A phenylalanine on one strand of the target, a bacterial BrnT family toxin, sits at the center of this site, where the helix and sheet of a 63-residue minibinder both reach it.

Target sequence: MKFVWDEHKNQINIKKHGVSFDEAKEVFDGSPLVYFDVDSSLNEDRYIAIGFSGARLLAVAFVNRDAGTTRIISARKALKSEEKRYGRGY

Starting binder: MTVHRKIILTARRIRKKKGIPPEIFYSMKTKKWLVVYNIGDEHFEIELDTDKEVLALLREILQ

Backbone model:
Amino acid sequence: MKFVWDEHKNQINIKKHGVSFDEAKEVFDGSPLVYFDVDSSLNEDRYIAIGFSGARLLAVAFVNRDAGTTRIISARKALKSEEKRYGRGY
Amino acid sequence: MTVHRKIILTARRIRKKKGIPPEIFYSMKTKKWLVVYNIGDEHFEIELDTDKEVLALLREILQ
């Protein structure tokens, strides 16, 4: 799996959420819970991956691109509701 | 149009008609789908094997 992102957005995400996109991509090394981001899916399908990076449970917004490439849009700590859903297995 | 695009558009129509969109999850661990929705006060969580089944369920909810 290949990852791409806007480095300017990565820097904003670090300041705003304390999460780098390098940390966020680690979520995809495990078995994340994925849900559709219905409100943000305009011209491309946007998803949220809930999973661990180290000891932190993160929520990573992403889109799939051609050739197995994943574009990371944003990343943050998981919300309480997302944590409960993840713990249930979905 | 892909099945996932159809799912997203149908979920938006459900939100517009009924006020609350369904939640649609995929578990990379189990490789199963989950659709969570309400009809009135009744809560449903339905596990499905495929994205095509998800779309069929959403179309049923929309009716």

All structures and outcomes here are computed, so treat them as plausible predictions that no experiment has checked.

That phenylalanine, F36, meets binder H4, I7, I8 and W33. The binder's first strand pairs with the target backbone, its helix faces target D39 and D45, and its sheet reaches target R85, R88 and Y90. Each variant is built on the best design so far, called the reference, and every mutation is in the binder.

Relative to the reference, F25L with E45R makes a much poorer predicted binder. On the first strand, leucine keeps the phenylalanine's contacts with target L33, Y35 and R85. On the third, E45 loses its salt bridges to target R85 and R88, leaving a positive charge beside R88. Repulsion is a plausible cause, though the smaller leucine may contribute.

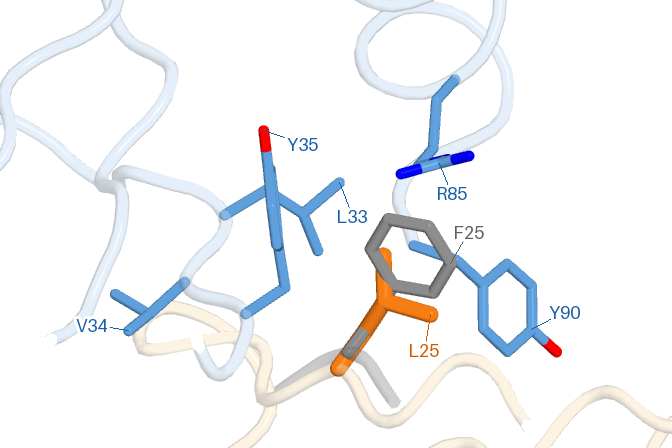
F25L beside target L33, Y35 and R85, with the old side chain gray, the new one orange and target residues blue. Here and below, any dashes link polar atoms that lie close in one sampled model; some don't hold up in repeat predictions, and the text doesn't count them.

It seems that R12Y, R15E and F25W together strongly favor predicted binding, and this variant becomes the reference. Tryptophan keeps target L33, Y35 and R85 and extends to Y90. On the helix, Y12 gives up arginine's hydrogen bonds to the target backbone, and E15 turns a salt bridge with target D39 into a like-charge pairing. The larger ring may outweigh those losses, but it is not tested alone.

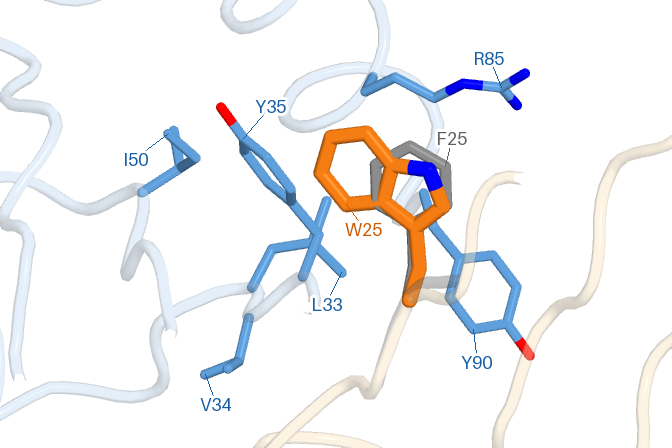
F25W among target L33, Y35, R85 and Y90.

Flagging I8K, I24Q and K29Y: predicted to be far looser than the reference. I8 rests against target F36, S41 and D45, whereas lysine keeps F36 and hydrogen-bonds to the adjoining loop. Q24 loses the backbone hydrogen bond to target F36, and Y29 leans more fully on target S31. The new contacts apparently cannot repay the disturbed packing and strand pairing.

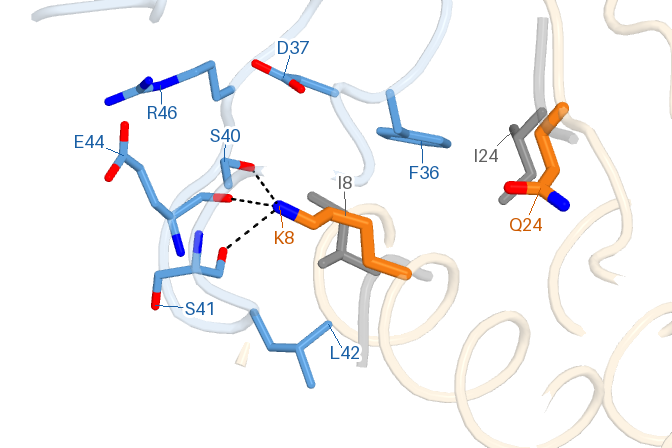
I8K and I24Q near target F36, S40, S41, L42 and E44.

With I8A, S27N and E45S, the binder is expected to hold the target far less avidly. The original residues engage target F36, Y90 and the R85/R88 pair, respectively, so separate parts of the interface change at once. No reliable bound arrangement emerges, leaving no new contacts to interpret.

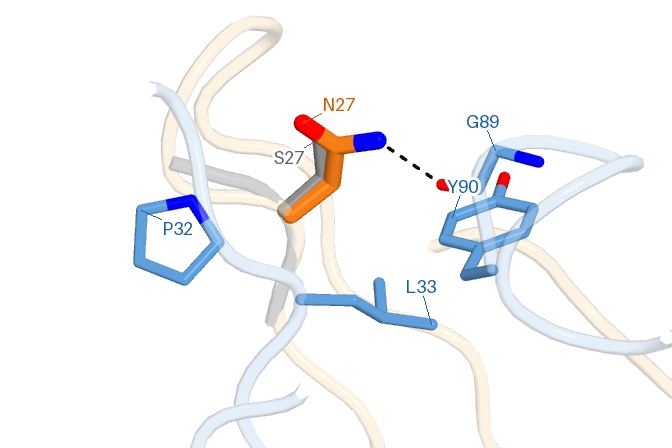
S27N near target L33, G89 and Y90.

Compared with the reference, I8Y, K32E and L34R give a much poorer modelled binder. K32 and L34, on the second strand, both lie against target Y90 beforehand. Tyrosine might crowd the space by target F36, and the new charges might disturb the Y90 patch, but the complex is too uncertain to tell.

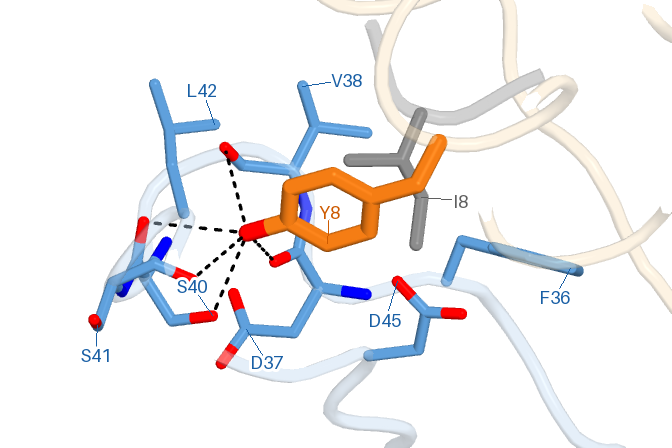
I8Y near target F36, S41 and D45.

Placed in the reference, R5Y, I7L and K29R look very unfavorable to computed binding. R5, on the helix, forms a salt bridge with target D45 and hydrogen-bonds to the backbone of S41 and L42, while tyrosine only grazes D45. L7 still meets target F36, and position 29 stays marginal, so losing the arginine is the likeliest explanation.

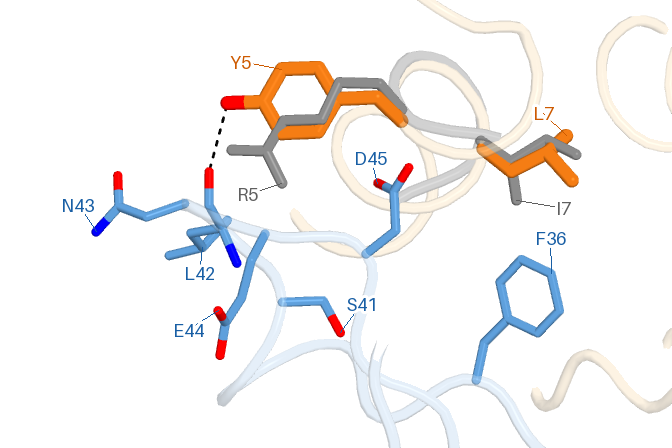
R5Y and I7L beside target F36, S41, L42 and D45.

Flagging Y26Q with E45Q: probably looser than the reference, by prediction. Q26 preserves the backbone hydrogen bond to target V34. Neutral Q45 forfeits the salt bridges to target R85 and R88, which again suggests that this basic patch prefers an acidic partner.

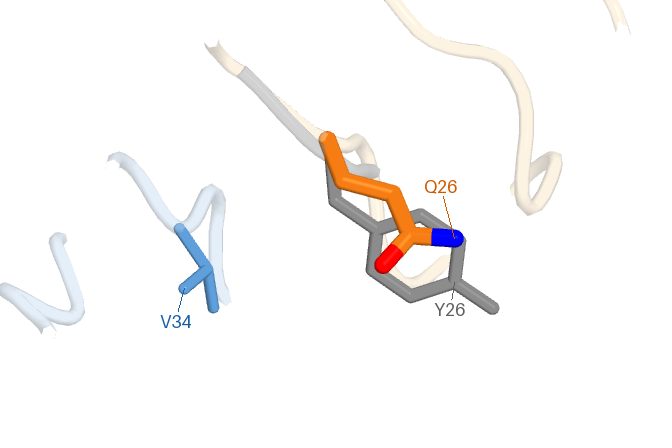
Y26Q beside target V34.

With M28I and E47F, the modelled binder may well bind less avidly. In the loop, I28 retains methionine's contacts with target S31, P32 and V34. On the third strand, F47 still touches target Y90 but cannot accept a hydrogen bond as glutamate does, which may explain the decline.

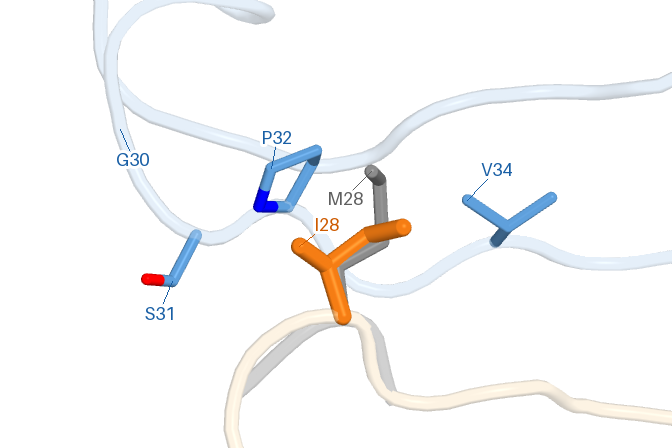
M28I beside target S31, P32 and V34.

Relative to the reference, E15R with Q63S makes a better predicted binder, and both are carried forward. Arginine removes the negative charge next to target D39 and restores the salt bridge. Position 63 has no lasting target contact either way, so charge matching is the more natural reading.

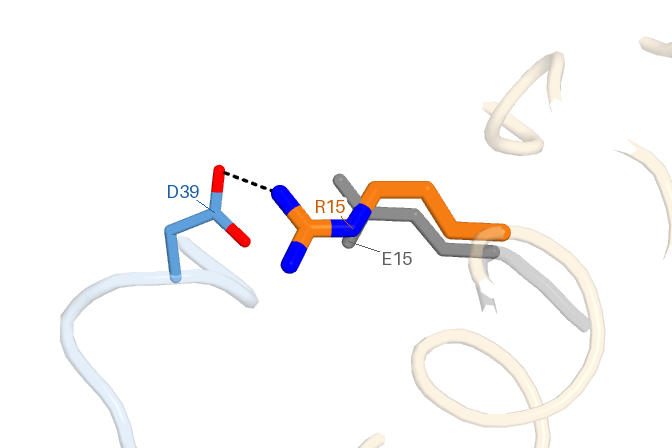
E15R next to target D39.

It seems that I7A, R15K and K31G are favorable to modelled binding, and all join the reference. K15 keeps the salt bridge to target D39 and also nestles against that residue. A7 only brushes target F36, so isoleucine's bulk there appears dispensable. Position 31 makes no stable target contact, and the individual contributions are unresolved.

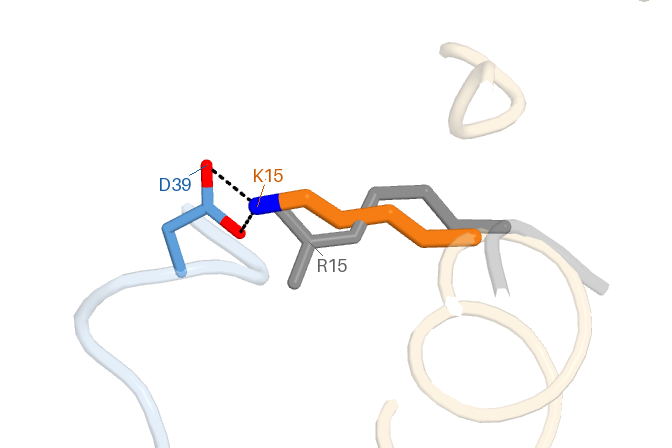
R15K next to target D39.

Flagging I8L, K15R and S27N: expected to be much looser than the reference. L8 and R15 keep their predecessors' partners, and N27 adds target L33 and a hydrogen bond to the G89 backbone. However, binder H4 slips off target F36, and binder Y12 off target V38, hinting that the helix sits differently.

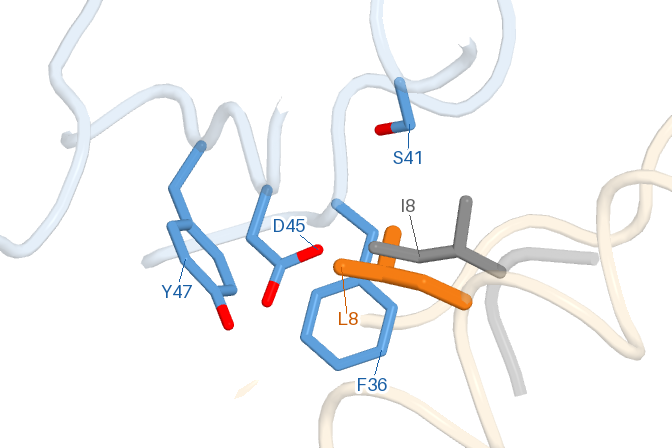
I8L among target F36, S41, D45 and Y47.

With R5K, A7P and I8V, the binder is predicted to bind far less avidly. K5 loses the salt bridge to target D45, the shorter V8 no longer reaches D45, and binder H4 lets go of target F36 and Y47. Proline lacks the backbone NH that a helix uses, so distortion could add to the damage.

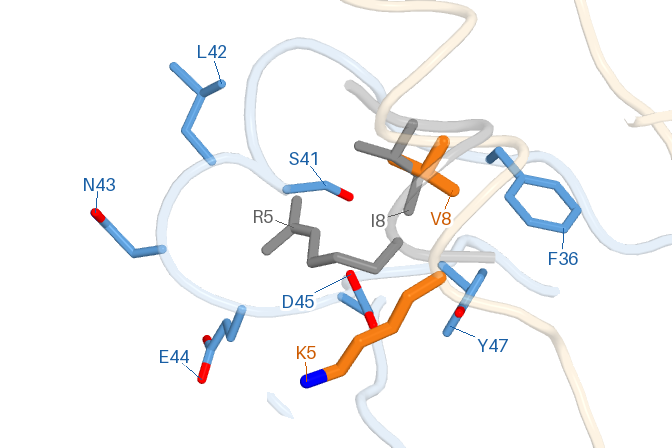
I8V and R5K near target F36, S41 and D45.

Against the reference, I8L, K15R and K17E yield a much poorer computed binder. L8 still meets target F36, S41 and D45, R15 still pairs with target D39, and helix position 17 stays out of the interface. The contacts do not explain this drop.

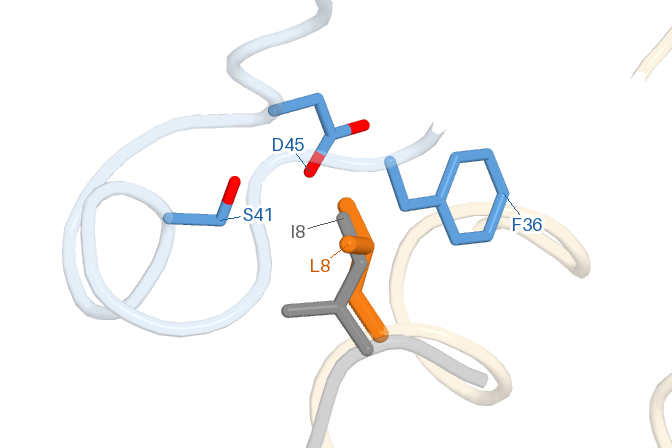
I8L beside target F36, S41 and D45.

It seems that K16E with S27N is inconsequential for predicted binding, so the reference stays. Helix position 16 has no regular target partner. N27 keeps serine's contact with target Y90 and adds L33 and the G89 backbone, without net benefit. Unless the mutations cancel, asparagine is tolerated and is unlikely to explain the earlier losses.

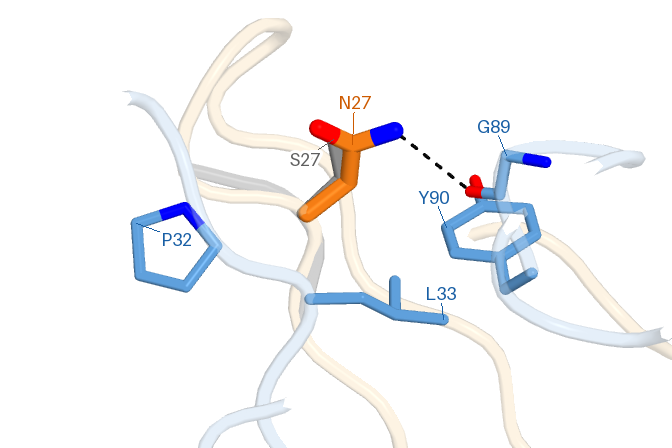
S27N beside target P32, L33, G89 and Y90.

Flagging I8L, R13E and S27N: modelled as far looser than the reference. L8 keeps the same neighbors, N27 behaves as before and E13 is off the interface, while binder Y12 loses target V38. This drop occurs without K15R, leaving I8L as the common suspect. Isoleucine's branching may fit the site in a way that leucine's does not.

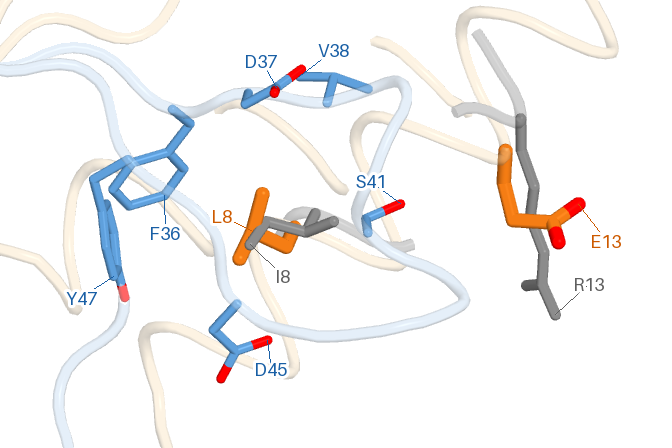
I8L and R13E with target F36, V38, S41 and D45.

With H4L and I8M, the binder may well bind much less avidly, according to the prediction. L4 touches target F36 and Y47 but cannot make histidine's hydrogen bond to Y47. M8 keeps target F36 and D45 but loses S41. Hydrophobicity alone appears insufficient along this helix face.

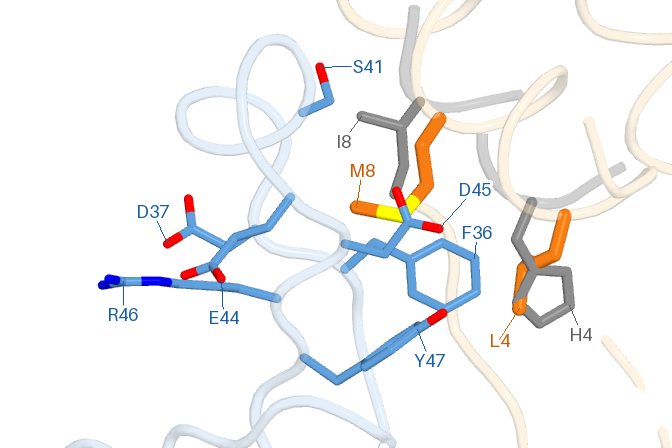
I8M and H4L near target F36, S41, D45 and Y47.

The best design overall carries I7A, R12Y, R15K, F25W, K31G and Q63S. It is predicted to bind far better than the start, with a confidently modelled interface.

Final binder: MTVHRKAILTAYRIKKKKGIPPEIWYSMKTGKWLVVYNIGDEHFEIELDTDKEVLALLREILS

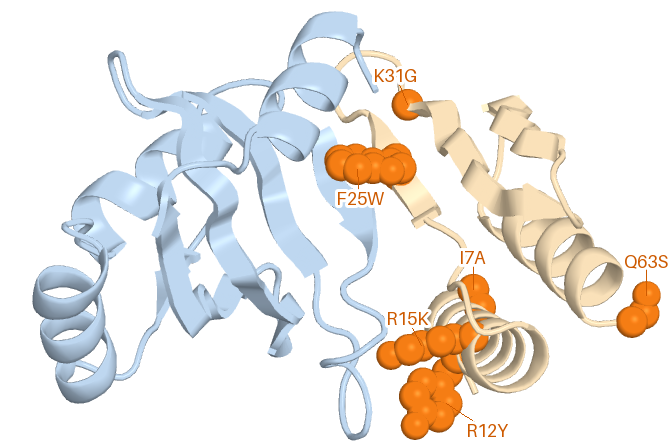
The whole final complex, with the target pale blue, the binder pale orange and side chains that differ from the start as orange spheres.

For this target, the predictions favor a binder whose positions 24, 26 and 28 pair with the backbone of target F36, V34 and P32, while H4, I8 and W33 surround the F36 side chain. Isoleucine looks especially important at position 8: every variant replacing it fares far worse, although each also carries other mutations. The favored sheet has a large aromatic, W25, spanning target L33, Y35, R85 and Y90, with S27, K32, L34 and a hydrogen-bonding E47 around Y90.

The predictions also favor matched charges: binder R5 opposite target D45, lysine or arginine at 15 opposite D39, and E45 opposite R85 and R88. They argue against neutralizing or reversing those charges, reshaping position 8, putting proline in the helix, or trading the hydrogen bonds to target Y47 and Y90 for purely hydrophobic contact.